# A nanobody against a charged helical surface

A surface crowded with charges poses a chemical problem: covering its nonpolar patches also takes water away from the polar groups beside them. The site here, on a STAS/SEC14 domain-containing protein from Ignavibacteriota, was mostly helical and mixed arginines, lysines and glutamates with hydrophobic side chains. The binder was a nanobody, numbered sequentially along its chain. All structures and binding effects below were predicted by computation, not measured in a laboratory.

Target sequence: MKEKGMKNREKLDQLEKIKLIEALDLDEETSIRFFARRNDSKKEIQELEMKAEDIISELEKSFNSENKNQSENQKQLISEMLKTRESIELKRNQFISSIYDILTVEQIGRLIVFEKKFRDEIRQVLFDKKRH

Starting nanobody: QVQLQESGGGLVQAGGSLRLSCAVSGSILGLIVMDWYRQAPGKQRELVASLFANGSTDYADSVKGRFTITRDNAKNTVYLQMNSLKPEDTAVYYCHALFLLGDGMPIFVDYWGQGTQVTVSS

Here is the predicted structure of the unmutated complex.
């Protein structure tokens, strides 16, 4: 039983884990190996996603600058965004490639579908709020 | 980069009121929850109030009916209205934001403010 007062991020992490175990029909041994690799990949992807967010913030700041000579800075930021997007996709693909020794082809397919559907689930739980 | 800045803390008599503010700078793309936490000396940080992206709220039992969390979307600012304050509400209050990043694997990221002291004297 989860205790009240748990951080919202921890609740979402637990929901994701429970839903993944169900969707992929993971046994205990497979779960341990899978989530260990997934957590390592998640750390790498998180760093890149935060970098992309920082670039967006810097671009927004450049549009509000009283110094109108921002073209070279913007070119640099655009270039870094493109590199960052490429790096994110590479890391996502490398994770999928790395787990064929843990999951069956069908389970990997189910994982890909899950990631799309889980975002919809988060919207329903957090945005729709079917509460008493 | 996302930054949170709290303000509005201070010293107040029991039974009084304070309004805390949390200004959010940077991109709010991906923001799903804004929270207030508090930490009294020698105690663990505890969740006080949550404001979800859909506008719904949730409160710790100890503050229900006394505290109200609201948002001014035009200013990207979240407020905690604290009424009927008690000495037990004395703590450092922290603003917290939870973001969902990425398009595939869900990436949840926490941001924290530096905190603002609230002291309620009896």
């Amino acid at each position: 039983m989860k205790e009240k007062g748990m951080k919202n991020r921890e609740k979402l992490d637990q929901l994701e884990k429970i839903k993944l175990i169900e969707a992929l029909d993971l046994d205990e041994e497979t779960s341990i190996r899978f989530f260990a690799r997934r957590n390592d990949s998640k750390k790498e992807i998180q760093e890149l996603e935060m970098k992309a967010e920082d670039i967006i913030s810097e671009l927004e700041k450049s549009f509000n600058s009283e110094n109108k000579n921002q073209s070279e800075n913007q070119k640099q930021l655009i270039s870094e965004m493109l590199k960052t997007r490429e790096s994110i996709e590479l890391k996502r693909n490398q994770f999928i490639s790395s787990i064929y020794d843990i999951l069956t082809v069908e389970q990997i397919g189910r994982l890909i579908v899950f990631e799309k559907k889980f975002r919809d689930e988060i919207r329903q739980v957090l945005f729709d709020k079917k509460r008493h | 980069q996302v930054q949170l800045q709290e303000s509005g803390g201070g010293l107040v008599q029991a039974g009084g009121s304070l309004r805390l503010s949390c200004a959010v700078s940077g991109s709010i793309l991906g923001l799903i929850v804004m929270d207030w936490y508090r930490q009294a000396p020698g105690k663990q940080r505890e969740l006080v109030a949550s404001l979800f992206a859909n506008g719904s709220t949730d409160y710790a039992d100890s503050v229900k009916g006394r505290f109200t969390i609201t948002r001014d979307n035009a200013k990207n600012t979240v407020y905690l209205q604290m009424n009927s304050l008690k000495p037990e509400d004395t703590a450092v209050y922290y603003c917290h934001a939870l973001f969902l990043l990425g398009d595939g694997m869900p990436i949840f990221v926490d941001y924290w403010g530096q905190g603002t002291q609230v002291t309620v004297s009896s």

Each variant was built on the baseline, the best design up to that point, and compared with it. Substitutions always refer to the binder.

## CDR2 and CDR3

Once N54H + S56V + L101E was made, the predicted interaction was severely undermined. No reliable pose emerged, so the new contacts were unknown. In CDR2, N54 had rested against target L126, F127 and K129, while S56 had no lasting partner. In CDR3, L101 had lain against target E49. A glutamate there might have been repelled, but no single substitution could be blamed.

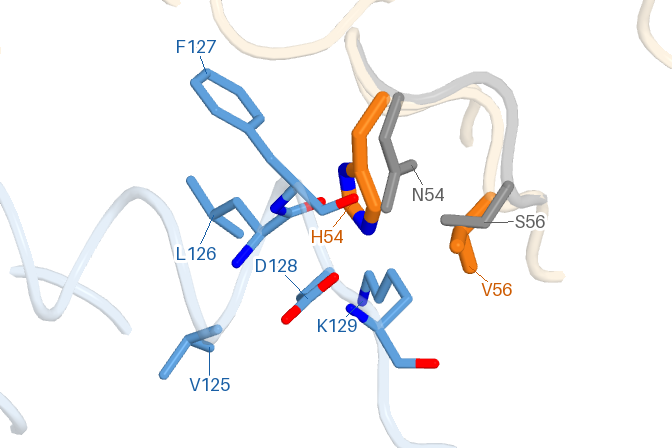
N54H + S56V laid onto the baseline pose near target V125 to K129, with old side chains gray, new ones orange and target residues blue. Only one of the repeated predictions is pictured each time, with dashes for its possible hydrogen bonds; the discussion ignores those that don't recur across predictions.

With I107L in CDR3, the expected result was essentially no change in binding. The isoleucine had touched target I45 and Q46; leucine kept both and also reached K42 and E49, while binder M105 lost target I45. The two aliphatic isomers appeared interchangeable, and the starting design remained the baseline.

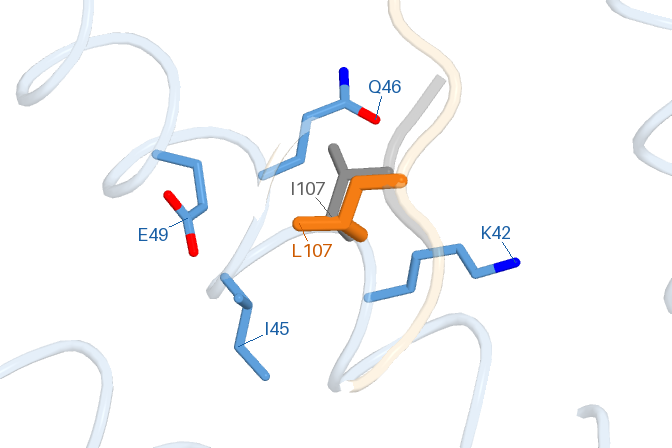
I107L with target K42, I45, Q46 and E49.

L101A + D103I + I107T, all within CDR3, disfavored binding in the model. A101 kept the backbone hydrogen bond to target R119 but no longer reached E49. I103, replacing an aspartate that had only grazed the target, bonded to R119 through its backbone too. T107 held target Q46 but let go of I45. Smaller side chains at 101 and 107 plausibly cost nonpolar contact, and the set was dropped.

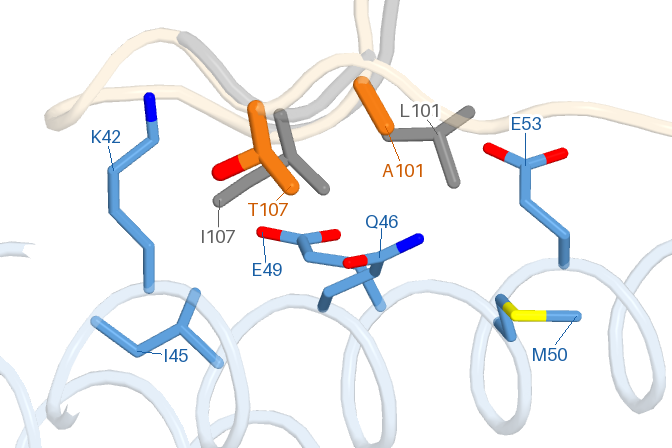
I107T + L101A with target K42, I45, Q46, E49, M50 and E53.

L98Q + L101R + G102H, also in CDR3, gave a probable large impairment. The complex could not be modelled reliably. L98 had leaned on target N8 and R9, and the backbones of L101 and G102 had bonded to target R119. Bringing an arginine near R119 or crowding the glycine position could have disturbed the loop, but these remained guesses.

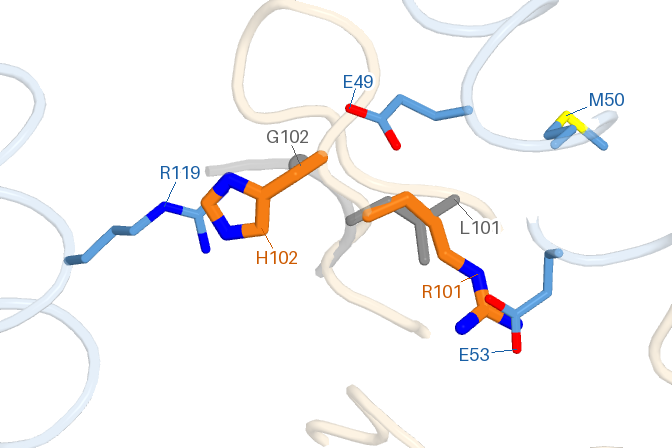
G102H + L101R laid onto the baseline pose near target E49, M50, E53 and R119.

## CDR1 and CDR2

Once I28T + G30P + F52W was in place, the predicted interaction was strengthened. In CDR1, I28 had lacked a stable partner, whereas T28 hydrogen-bonded to target E53, and neighboring L29 settled against the same glutamate. P30, like the glycine, made no consistent contact, though it may have stiffened the loop. In CDR2, the main contact of position 52 moved from target L126 to N8. The credit could not be divided, and all three were carried into the new baseline.

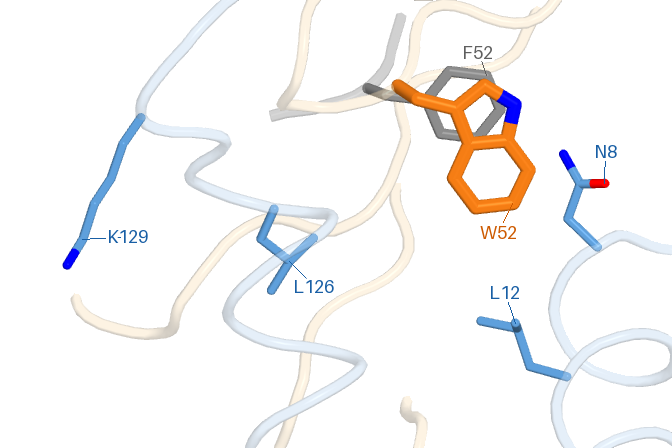
F52W with target N8, L12, L126 and K129.

## The middle of CDR3

With I107T alone, the expected result was a large loss of binding. The isoleucine had covered target K42, I45 and Q46. Threonine kept only K42 and formed a hydrogen bond to E49, while binder V109 also lost target Q46. An exposed hydrogen bond competes with water, and this one apparently could not repay the lost nonpolar contact.

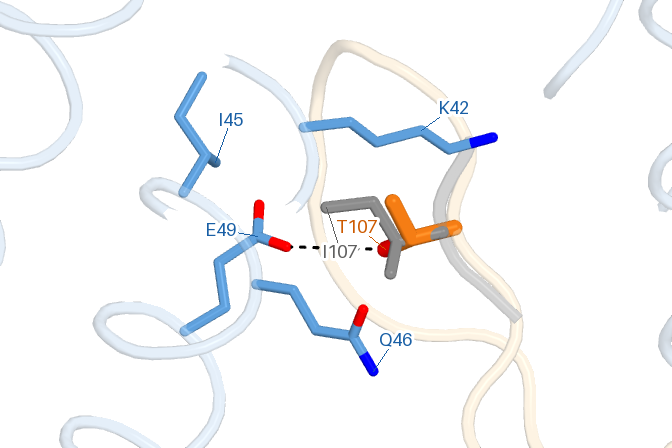
I107T with target K42, I45, Q46 and E49.

G104Y + P106L + I107L within CDR3 favored binding in the model. G104 had offered a backbone hydrogen bond to target R119; the tyrosine instead lay against target I88 and R92. L106 kept the proline's partners, target E16 and F118, added L12 and I122, and bonded to K42 through its backbone. Unlike proline, leucine has an amide hydrogen to donate. L107 retained the isoleucine's contacts and had been neutral earlier, so the gain probably came from 104, 106 or both. This variant became the baseline.

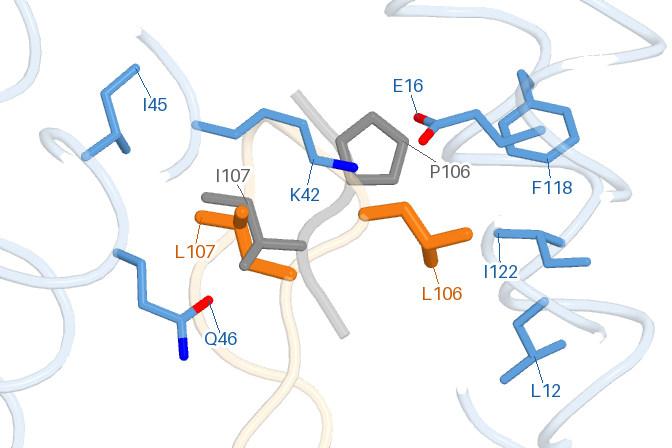
P106L + I107L with target L12, E16, K42, I45, Q46, F118 and I122.

L101Y + L106Y + L107I brought a probable large impairment. Y101 shifted from target Q46 toward E53, and I107 lost target K42. Y106 hydrogen-bonded to the backbone of target E115 and R119 but gave up L12, I122 and the bond to K42. Since isoleucine had served well at 107 before, the tyrosines were the likelier cause, perhaps being too bulky to sit as the leucines had. The baseline stood.

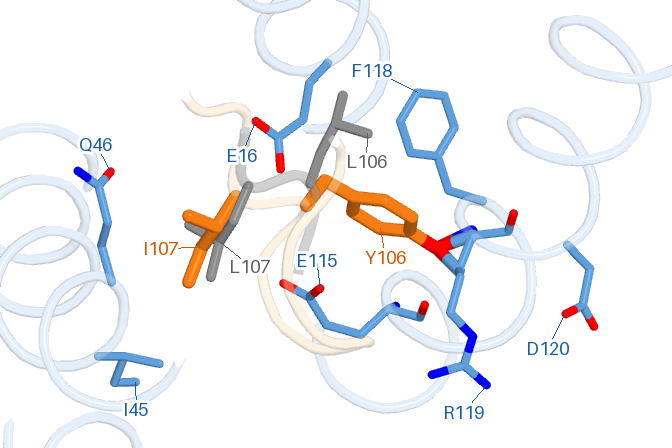
L106Y + L107I with target E16, I45, Q46, E115, F118, R119 and D120.

## The flanks of CDR3 and nearby CDR1

Once T28W + L100R + F108Q was made, the predicted interaction was greatly weakened. W28 kept a hydrogen bond to target E53 and spread onto I56 and E60. Q108 preserved the phenylalanine's contacts with target R9, L12 and Q46 and added a hydrogen bond to D13. R100 still touched target F127, but put a positive charge beside R123, where leucine had made nonpolar contact. That repulsion was a plausible cause, though untested alone, and none of the set was kept.

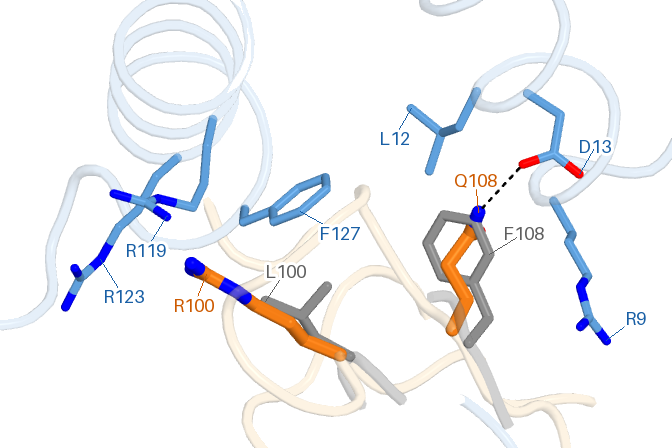
F108Q + L100R with target R9, L12, D13, R119, R123 and F127.

With D110F, near the end of CDR3, the expected result was a loss of binding. The aspartate had formed a salt bridge with target R9, which the phenylalanine only brushed. The backbone hydrogen bond from binder F108 to R9 disappeared as well, suggesting that the charge pair had helped hold the arginine in place.

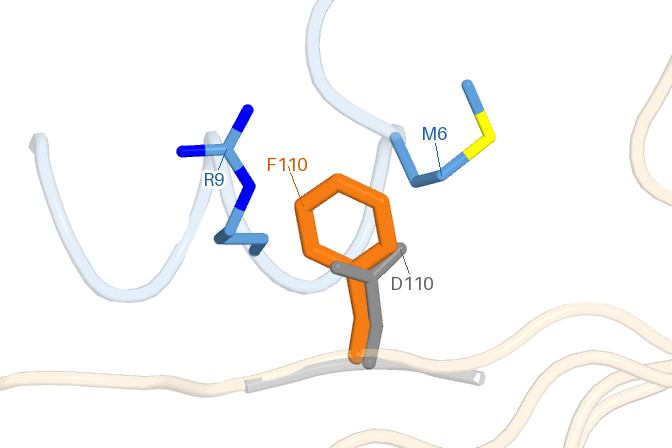
D110F with target M6 and R9.

L98Q by itself, at the base of CDR3, strongly disfavored binding in the model. Leucine had pressed against target R9, and glutamine hardly reached it. Binder D35 and S50 lost their hydrogen bonds to target N8, and binder W52 lost target L12. The leucine seemed to support this whole corner of the interface, and its replacement may also have contributed to the earlier result with L98Q + L101R + G102H.

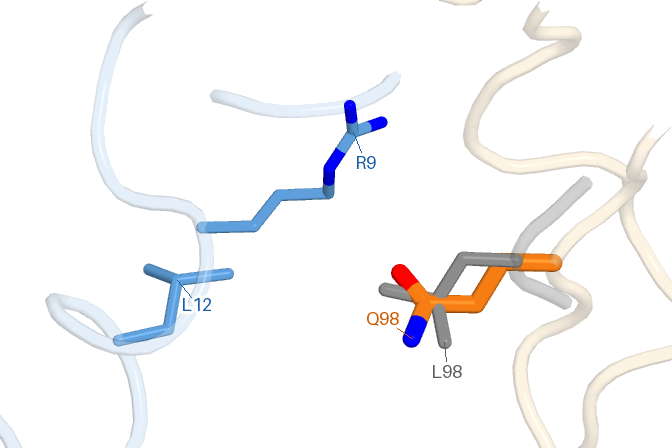
L98Q with target R9 and L12.

L29F + L31E + L107N gave a probable large impairment. In CDR1, F29 stayed against target E53, and E31 remained as marginal to target F127 as the leucine had been. In CDR3, N107 kept target K42 but exchanged I45 and Q46 for a hydrogen bond to E49. Threonine had made the same trade, which pointed to position 107 without clearing the other two. The baseline was unchanged.

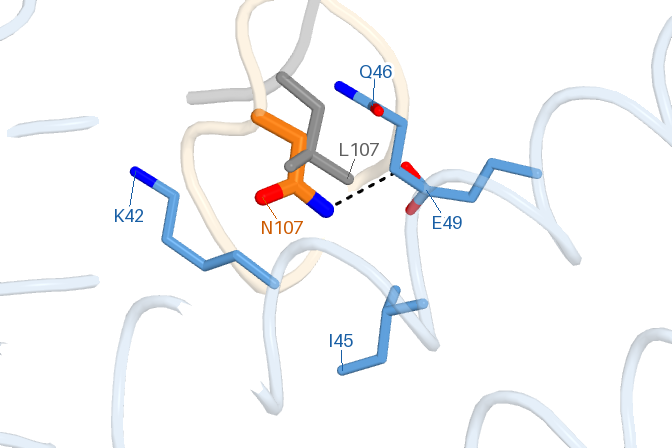
L107N with target K42, I45, Q46 and E49.

Once F108M was made in CDR3, the predicted interaction was strengthened. Like phenylalanine, methionine lay against target R9 and L12, with backbone hydrogen bonds to R9 and Q46, so its own contacts did not explain the gain. Farther along the loop, binder Y104 reached target E115 and the backbone of binder M105 bonded to it. The more flexible side chain may have let the loop settle. M108 joined the baseline.

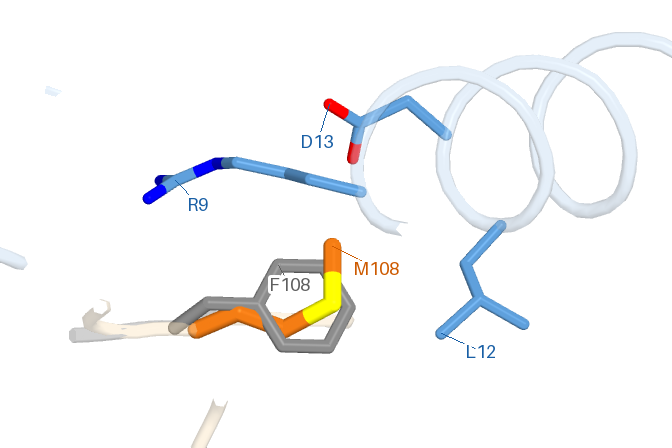
F108M with target R9, L12 and D13.

## CDR3 between the target helices

With L101I, the expected result was about the same binding. Isoleucine kept target E49 and M50 and swapped Q46 for E53. Binder D103 lost a salt bridge to target R123 and came close to the like-charged E49, while binder Y104 gained a hydrogen bond to target E115. These shifts apparently balanced, and L101 was retained.

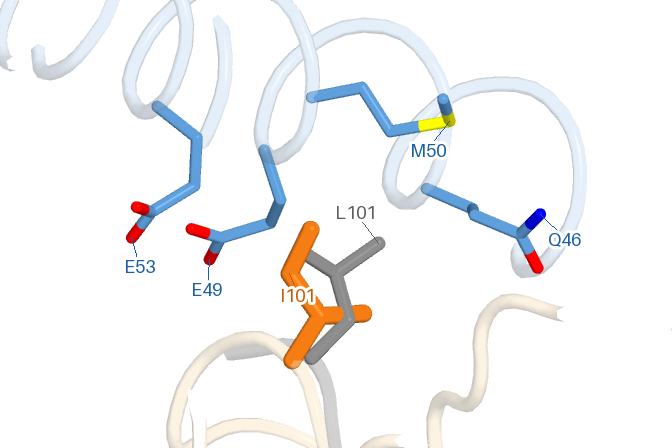
L101I with target Q46, E49, M50 and E53.

Y104T + L106P + M108F within CDR3 strongly disfavored binding in the model. T104 hydrogen-bonded to target R92 but lost the tyrosine's contacts with I45 and E115. P106 touched target E115 and F118, giving up L12 and the backbone bonds to E16 and K42. F108 kept its backbone bonds, but its side chain shifted from target R9 toward I122. The set removed three previously adopted residues, so the cost may have been shared, and it was discarded.

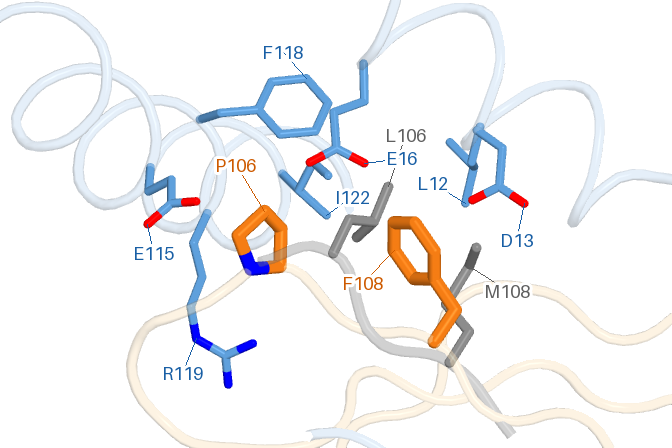
M108F + L106P with target L12, D13, E16, E115, F118, R119 and I122.

L106A gave a probable impairment. Alanine kept only target F118, losing L12, E16 and the backbone bonds to E16 and K42. Because alanine also has an amide hydrogen, this suggested that the leucine side chain itself mattered, both covering the nonpolar patch and positioning the backbone. L106 stayed.

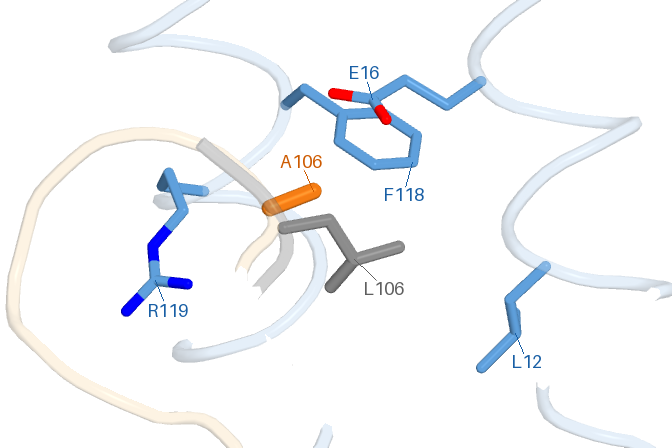
L106A with target L12, E16, F118 and R119.

Once S56R + Y104W + L107W was made, the predicted interaction was undermined. In CDR2, S56 had skimmed target K130, and the arginine found no regular partner. W104 matched the tyrosine's contacts with target I45, R92 and E115, while W107 kept K42 and I45 but lost Q46. Binder M105 lost target K42 and F95, and binder D103 its salt bridge to target R123. The larger rings may have crowded the loop, and the set was not adopted.

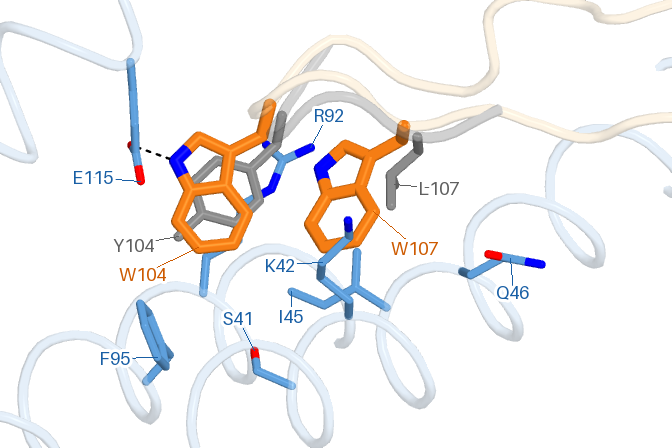
Y104W + L107W with target S41, K42, I45, Q46, R92, F95 and E115.

## The interface as a whole

The best design carried I28T + G30P + F52W + G104Y + P106L + I107L + F108M. It was predicted to bind far better than the starting nanobody, with a confidently modelled interface.

Final nanobody: QVQLQESGGGLVQAGGSLRLSCAVSGSTLPLIVMDWYRQAPGKQRELVASLWANGSTDYADSVKGRFTITRDNAKNTVYLQMNSLKPEDTAVYYCHALFLLGDYMLLMVDYWGQGTQVTVSS

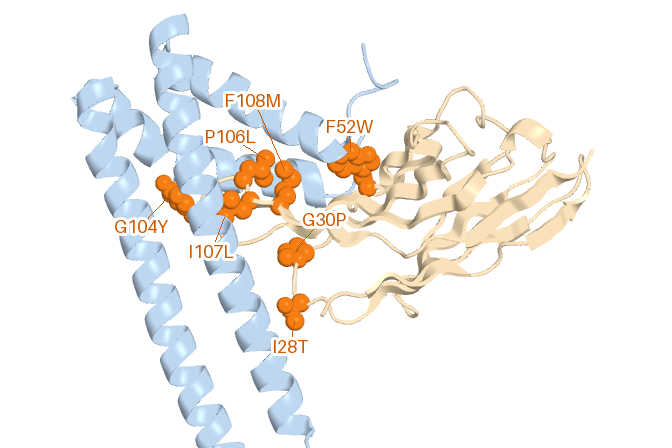
The final complex, with the target pale blue, the binder pale orange and the side chains that differ from the start shown as orange spheres.

Despite the target's many charges, the predictions favored a CDR3 rich in medium-sized nonpolar side chains. Single substitutions gave the clearest support: leucine at 98 against target R9, leucine at 106 against L12, E16 and F118, leucine or isoleucine at 107 over I45 and Q46, and methionine rather than phenylalanine at 108. Position 101 accepted either leucine or isoleucine. Among the polar residues, the predictions favored keeping D110 paired with target R9.

T28, P30, W52 and Y104 were favored only within groups, so their individual worth remained uncertain. Binder D35 and S50 bonded to target N8, and binder M105 lay against target R38, K42 and F95, but none of the three was varied.

The predictions argued against small polar residues at 107, glutamine at 98, alanine at 106 and phenylalanine at 110. With less certainty, they also disfavored a positive charge at 100, a charge of either sign at 101, and large aromatic rings at 101, 106 or 107. Overall, they favored well-fitted nonpolar contact, including along the carbon stems of charged target residues, over a new hydrogen bond gained at its expense.